# Side-chain replacements in a minibinder for an ABM domain-containing protein

The target, an ABM domain-containing protein from unclassified Candidatus Aminicenantes, is modelled with this sequence: MNLRVGRRTGFMIPNPADTKNPSKTRGENMFARVTTLPFLVEKYDEGVRIFKESVVPAAKAQKGFRAAFLLGNRKDGRGLALTFWDDEASAVANEENLYYQEQLIKFLPNFTSDPIREGFEVVVEAR

The starting design is a 64-residue minibinder: PPSPEEIEERVDRILAREIERRLSQYLRSNTDSSWKDYVRLYRRLSREFKRLYRRFRKMLEAAQ

Predicted starting complex, target first:
Amino acid sequence: MNLRVGRRTGFMIPNPADTKNPSKTRGENMFARVTTLPFLVEKYDEGVRIFKESVVPAAKAQKGFRAAFLLGNRKDGRGLALTFWDDEASAVANEENLYYQEQLIKFLPNFTSDPIREGFEVVVEAR
Amino acid sequence: PPSPEEIEERVDRILAREIERRLSQYLRSNTDSSWKDYVRLYRRLSREFKRLYRRFRKMLEAAQ
Repeated sequence: MNLRVGRRTGFMIPNPADTKNPSKTRGENMFARVTTLPFLVEKYDEGVRIFKESVVPAAKAQKGFRAAFLLGNRKDGRGLALTFWDDEASAVANEENLYYQEQLIKFLPNFTSDPIREGFEVVVEAR
Repeated sequence: PPSPEEIEERVDRILAREIERRLSQYLRSNTDSSWKDYVRLYRRLSREFKRLYRRFRKMLEAAQ
């Protein structure tokens, strides 16, 4: 019997070369949570402040946090919050522990419409 | 700008959607769960969201 068969079927001790495929810069893809922040134009700066002073520090305390960006268009008040997590389970965990909802509610008085939340696997990353 | 009443309705609507999202996720992940577990989760979420709503109301009042 050839013991190498178990290694080819992905058993417990993977070959580092197999887990470091050149087409993959990371082992498992990050997961992004994207939330529309449709600010009233006159509340745009307040929205930016809340994200910077409340969302970012709280997000950094959540397990699996990777990065956060707030995109904005000052002309019409449209914002787009992007938070990046180690995996989908990490993002789901901070929705289940109510971190996400606690931060979201702080913005609601400043919106023109309802926020929309969507989740995405990060399938391409470039710097 | 939205009235205080419109803001409150938005808060209620969004929190209700968050409860529904959590319950739907729970059912998909726990296909063999009992009805008792579902009701327990619903009650827990309702309590937590009432707490968040009261905090929001206090925050809004302090900003006035």

The site spans a helical stretch of the target and the loop after it. The target's L98, I105, L108 and P109 offer nonpolar surface, flanked by the charged E96, E102, D114 and R117. The binder lays two helices against them. Every structure here, and every gain, loss or neutral result, is a computational estimate rather than a measurement.

## 1. Y53→F and F56→G

Both positions lie in the binder's second helix. Y53 has no steady contact with the target, while F56 rests against the target's I105 and P109. Predicted affinity falls, and the binder cannot be placed reliably. Glycine removes a nonpolar ring and favors helices poorly, which may explain the loss, though Y53→F could contribute. The starting design stays.

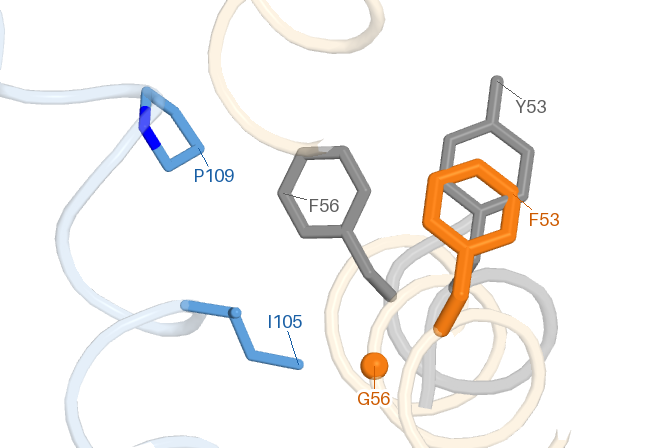
F56→G and Y53→F beside the target's I105 and P109, with old side chains gray, new ones orange and target residues blue. Only one of the repeated predictions is pictured each time, with dashes for its possible hydrogen bonds; the description keeps to bonds found in a majority of the models.

## 2. P2→Y and I7→W

P2, in the binder's opening loop, touches the target's L40, and I7, in the first helix, meets the target's P109. This design is expected to be a weaker binder and is dropped. Its position is uncertain; perhaps the large rings crowd this end of the site.

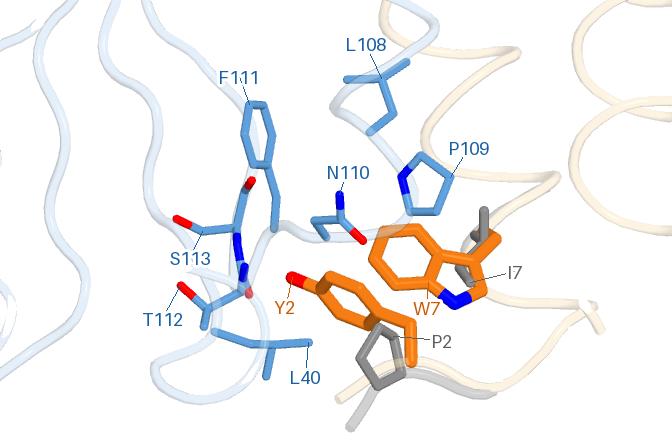
P2→Y and I7→W laid onto the earlier pose, near the target's L40, L108 and P109.

## 3. E18→R and R22→H

In the first helix, E18 hydrogen-bonds to the target's Q101 and forms a salt bridge with its R117. R22 hydrogen-bonds to the backbone of the target's E96. The replacements are expected to hurt and are not kept. No dependable complex emerges. Plausibly, arginine at 18 repels R117, and histidine lacks the reach of R22.

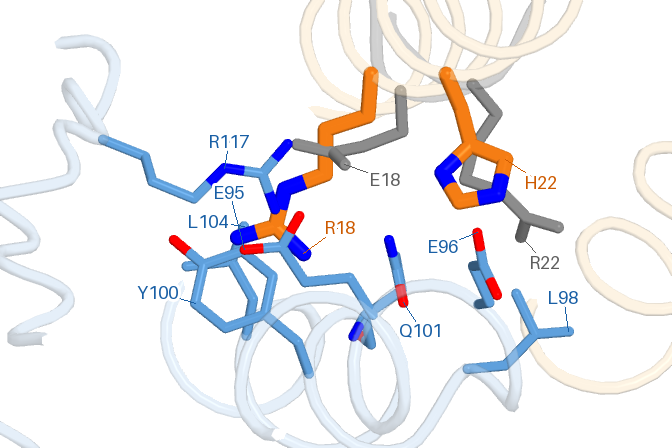
E18→R and R22→H laid onto the earlier pose, near the target's E96, Q101 and R117.

## 4. P4→D and V11→L

Early in the first helix, P4 makes no lasting contact, while V11 sits against the target's I105 and L108. Predicted affinity rises, making this the best design so far.

D4 stays clear of the target, and L11 touches only L108. As the binder shifts, its I7 reaches L108 and its R10 bonds to the target's S113 backbone, though its P2, E18 and F56 lose some packing. Leucine favors helices more than valine does, and aspartate suits a helix start, so either may help.

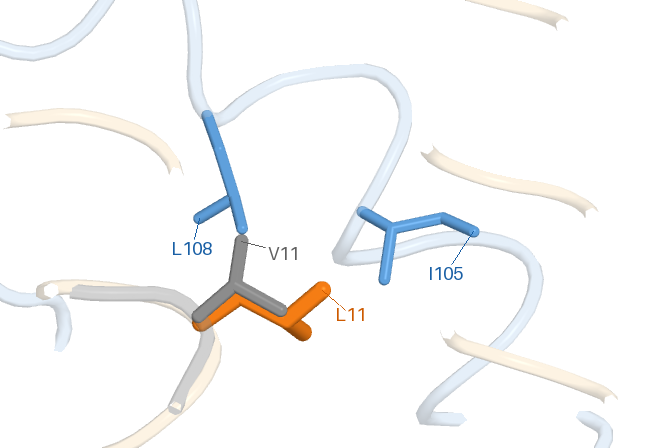
V11→L beside the target's I105 and L108, with the old binder laid onto the new pose.

## 5. Q25→N and K50→R

Q25, in the first helix, just grazes the target's E96; K50, in the second, has no steady partner. Predicted affinity is essentially unchanged, and design 4 stays. The binder shifts, but neither new residue engages the target, so these conservative replacements probably alter little.

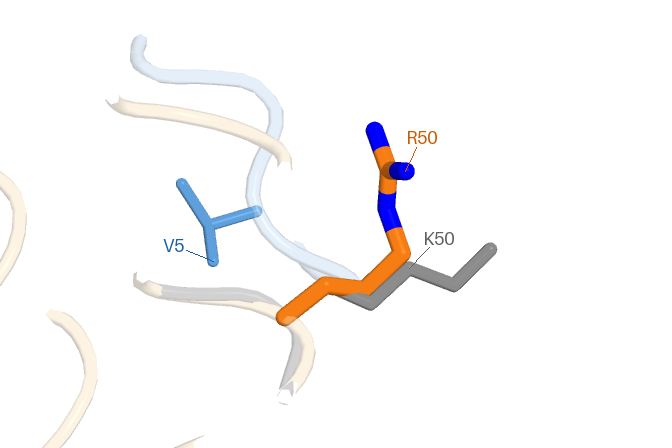
K50→R with the target's V5, the old binder laid onto the new pose.

## 6. Y38→F and Y42→F

Neither of these second-helix tyrosines holds a contact with the target. The modelled interface deteriorates, so both tyrosines stay. The phenylalanines make no steady contact either. In a shifted pose, the binder's R21 pairs with the target's E95 while its F56 leaves the target's L108. The contacts do not explain why removing the hydroxyls matters.

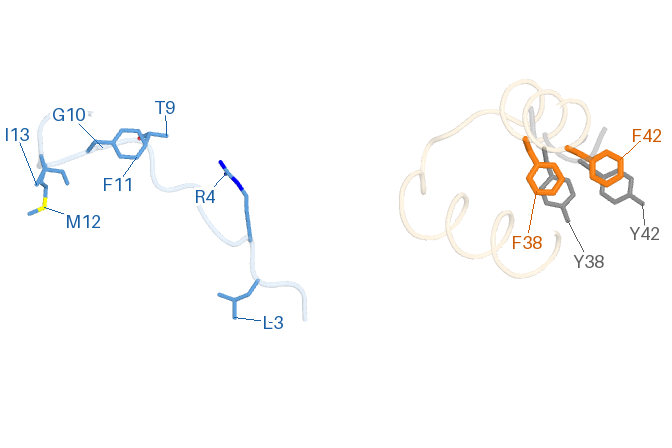
Y42→F and Y38→F with the target's L3, R4, F11 and M12.

## 7. P2→D and Y38→F

P2 now only brushes the target's L40, P109 and F111, and Y38 has no partner. Predicted affinity falls sharply, and the design is set aside. No reliable placement is found. Since design 6 still docks with Y38→F, suspicion falls on P2→D, which may bring a charge too near nonpolar surface.

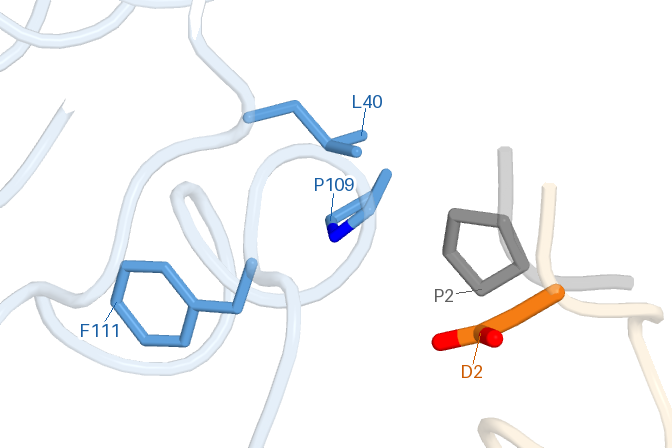
P2→D laid onto the earlier pose, near the target's L40, P109 and F111.

## 8. R43→T and R55→L

In the second helix, R43 has no steady contact, while R55 forms a salt bridge with the target's E102. The pair is expected neither to help nor to hurt, leaving design 4 ahead.

T43 remains unengaged and L55 leans against E102. The binder's L11 and L52 gain the target's I105 and L98 respectively, while its F56 loses L108. New packing may offset the lost bridge.

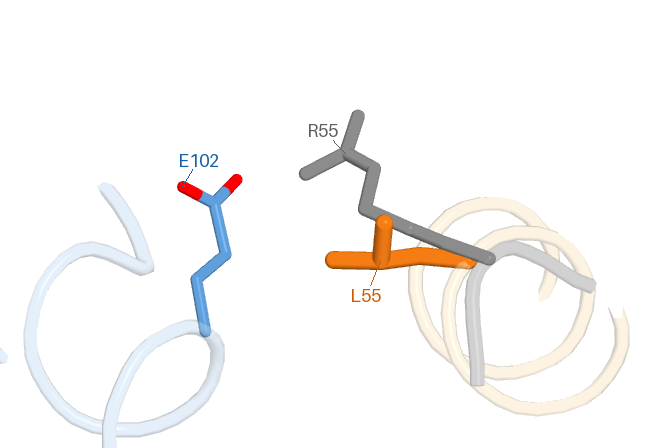
R55→L beside the target's E102.

## 9. Q25→Y and L45→N

Q25 lightly touches the target's E96, and L45, in the second helix, has no target partner. A much weaker binder is expected, so neither replacement is kept. The complex cannot be modelled with confidence. Tyrosine may fit poorly at 25, or asparagine may disrupt the packing between the binder's helices.

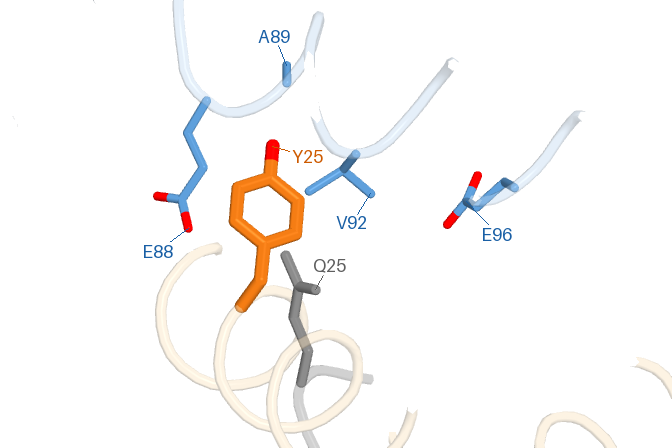
Q25→Y near the target's V92 and E96.

## 10. E20→T and V39→W

E20 in the first helix and V39 in the second both lack steady target contacts. Predicted affinity holds about level, and design 4 remains the best design so far. The binder shifts and its R55 settles against the target's E102, but neither new residue engages, which probably explains the tolerance.

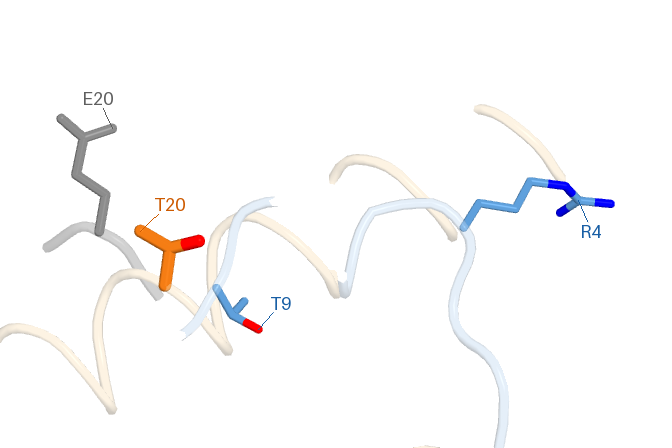
E20→T with the target's R4 and T9.

## 11. R44→K and R51→Y

Neither second-helix arginine has a lasting target contact. The modelled interface improves, and this becomes the best design so far.

K44 stays unengaged, but Y51 lies against the target's L98 and E102 and hydrogen-bonds to E102. A ring with a polar tip suits this mixed surface, making Y51 the likelier contributor. The gain comes despite a shift in which the binder's F49 loses the target's L98, and its L52 and F56 lose I105.

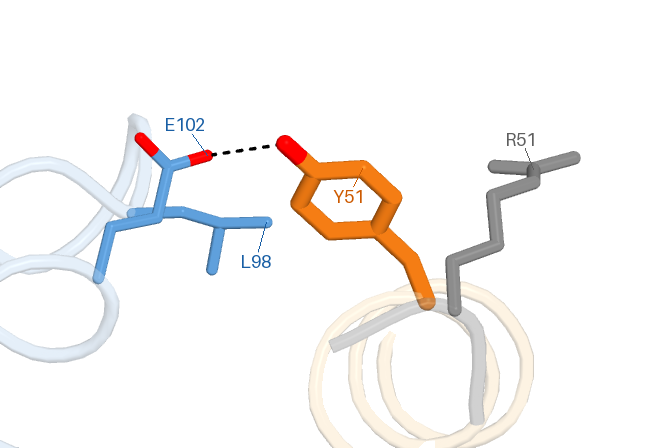
R51→Y beside the target's L98 and E102.

## 12. R13→K and R22→Y

In the first helix, R13 forms a salt bridge with the target's D114. R22 now bonds to the target's E95 backbone and touches E96. These replacements are expected to hurt badly, and design 11 stays. The binder's position becomes uncertain. Lysine keeps the charge but has less reach, while tyrosine, like histidine earlier, may poorly replace arginine beside acidic residues.

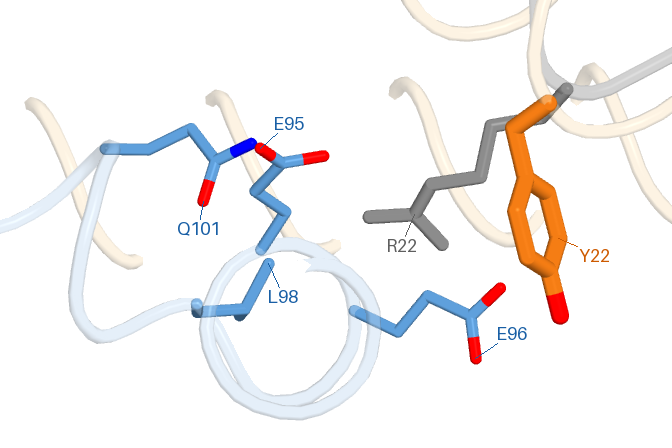
R22→Y laid onto the earlier pose, near the target's E95 and E96.

## 13. R10→G and E48→M

R10, in the first helix, lies along the target's loop, bonding to the L108 and S113 backbones and pairing with D114. E48, in the second, touches the target's L98. Predicted affinity falls steeply, and the design is discarded. No trustworthy pose remains. Glycine can supply none of R10's side-chain interactions, the likeliest cause, although E48→M is not tested alone.

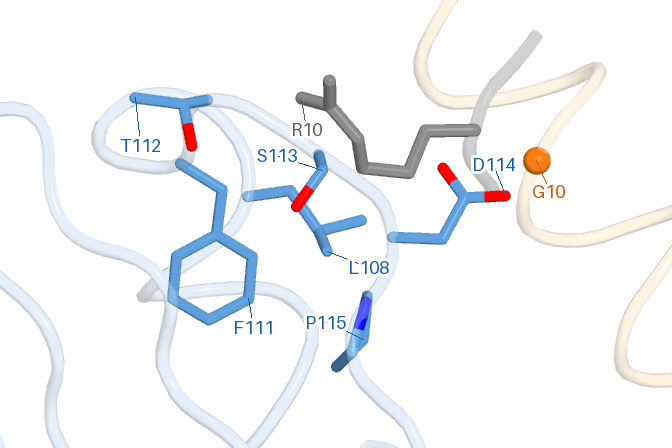
R10→G laid onto the earlier pose, near the target's L108, S113 and D114.

## 14. Q25→R and A63→L

Q25 now has no steady contact, nor does A63 at the end of the second helix. This design is expected to be a stronger binder and becomes the best design so far.

R25 touches the target's V92 and forms salt bridges with its E95 and E96, while L63 covers its P109. The binder's R21 gains a bond to the target's R117 backbone, and its R10 loses the one to L108. Arginine offers a charge that asparagine and tyrosine lack, and leucine extends the nonpolar contact; either could account for the gain.

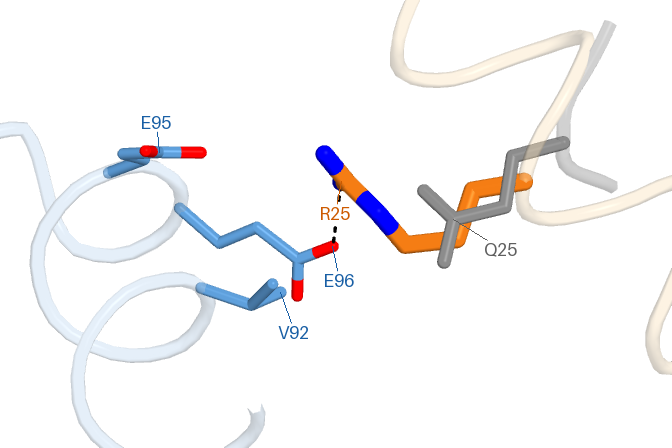
Q25→R beside the target's V92, E95 and E96.

## 15. R17→E and E48→Q

R17, in the first helix, initially paired with the target's D114 but now has no steady partner. E48 touches the target's L98. Predicted affinity falls a long way, so design 14 stays. The binder cannot be docked convincingly. A negative charge near D114 could be responsible, but this pair cannot separate the two replacements.

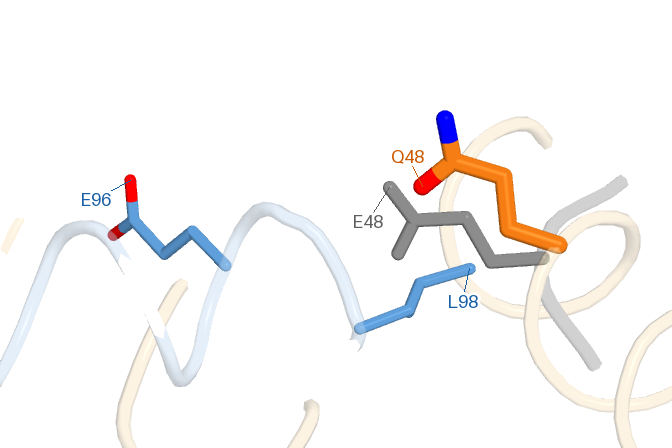
E48→Q laid onto the earlier pose, near the target's E96 and L98.

## 16. E48→Q and M59→H

In the second helix, E48 touches the target's L98, and M59 rests on its I105, K106 and P109. Predicted affinity rises, and this is now the best design so far.

Q48 keeps L98 and bonds to the target's E96 backbone, as an amide can by donating a hydrogen. H59 gives up I105 but keeps K106 and P109, adding a bond to the K106 backbone. The binder's R10 regains its L108 bond. Either replacement may help, and the result points to R17→E as the problem in design 15.

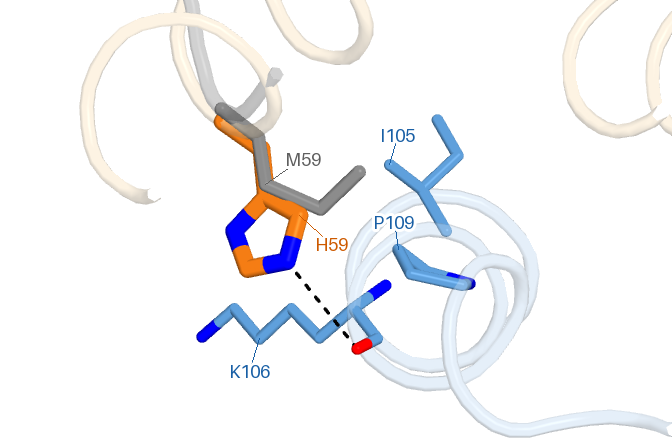
M59→H beside the target's I105, K106 and P109.

## 17. E18→L and F56→L

E18 still bonds to the target's Q101 and R117, and F56 touches its I105. The modelled interface deteriorates greatly, and design 16 stays. Neither leucine holds a contact, and the shifted binder loses others, including that between its L11 and the target's L108. Together with designs 1 and 3, this suggests that the acid at 18, the ring at 56, or both help seat the binder.

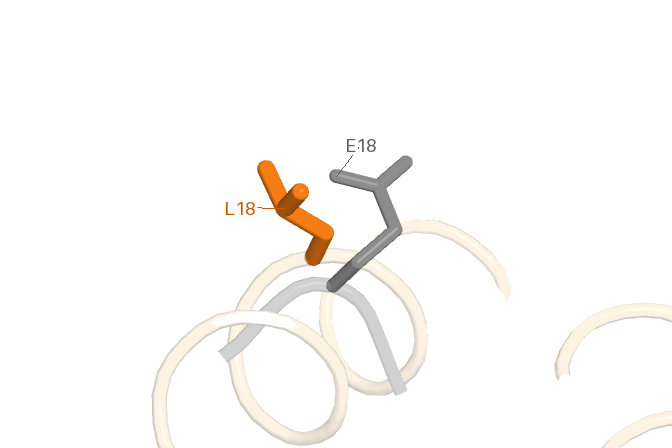
E18→L, with the old binder laid onto the new pose and no target residue close enough to draw.

## 18. P2→M and H59→D

P2 skims the target's L40, P109 and F111, while H59 engages its K106 and P109. A far weaker binder is expected, and both replacements are dropped. Neither new residue keeps a contact, and the binder's I7 and R10 lose their hold on the target's L108 as the pose shifts. Aspartate may be too short and charged to cover P109, although every design replacing P2 also fares poorly.

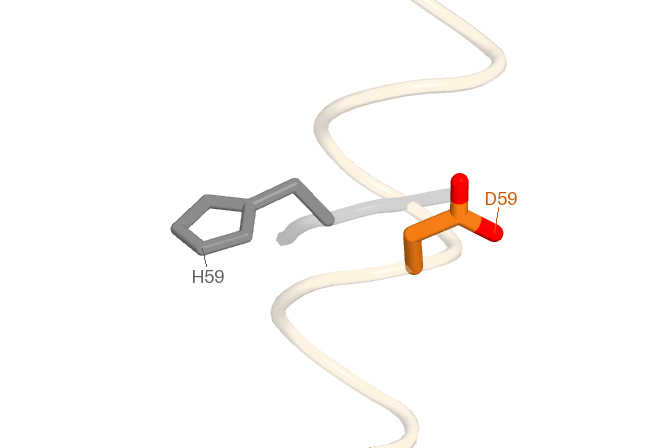
H59→D, with the old binder laid onto the new pose and no target residue close enough to draw.

## 19. R17→E and E61→A

Neither R17 in the first helix nor E61 in the second has a steady target contact. Predicted affinity falls heavily, so design 16 stands. The binder adopts a different pose, with both new residues unengaged. Direct contacts do not explain this, but the echo of design 15 suggests that the target's D114 repels glutamate at 17.

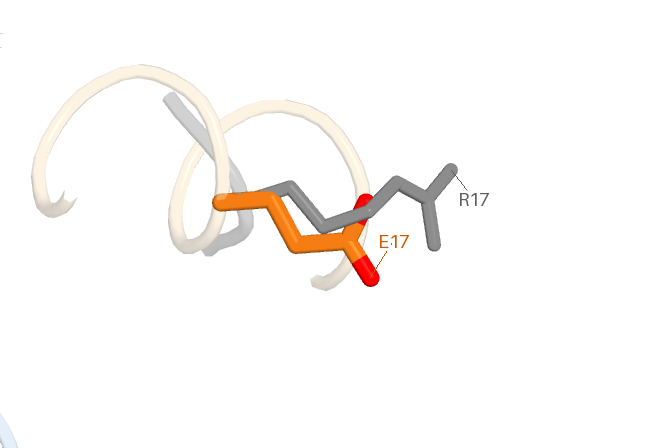
R17→E, with the old binder laid onto the new pose and no target residue close enough to draw.

## What this target wants from a binder

Design 16 is the best overall, with a confidently modelled interface and much higher predicted affinity than the start. It carries P4→D, V11→L, Q25→R, R44→K, E48→Q, R51→Y, M59→H and A63→L.

Its sequence is: PPSDEEIEERLDRILAREIERRLSRYLRSNTDSSWKDYVRLYRKLSRQFKYLYRRFRKHLEALQ

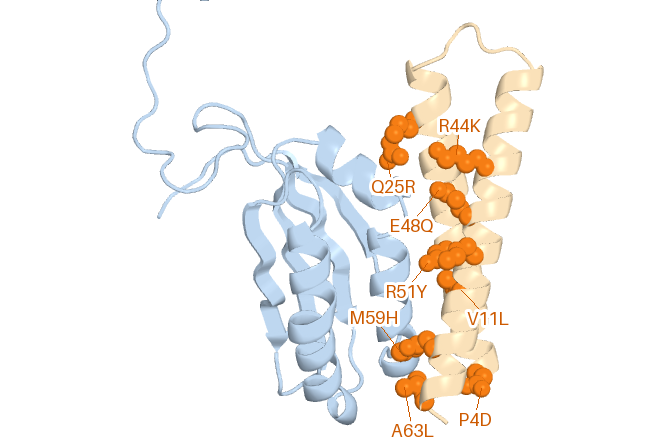
The whole final complex, with the target pale blue, the binder pale orange and side chains that differ from the start as orange spheres.

Because the replacements come in pairs, individual preferences are inferences. The predictions favor nonpolar side chains at binder positions 7, 11, 14, 52, 56 and 63, covering the target's L104, I105, L108 and P109. Around these they favor complementary charges: the binder's R10 and R13 at the target's D114, its E18 at R117, and its R22 and R25 at E95 and E96. On the second helix, they favor side chains that both pack and hydrogen-bond, with Q48 and Y51 around the target's L98 and H59 at its K106.

The predictions disfavor designs that put glycine at binder positions 10 or 56, an acid at 17 or 59, or a ring at 22, and those that replace P2 or E18. Binder residues without a steady contact also deserve care, since designs changing R17, Y38, Y42 or L45 all lose predicted affinity.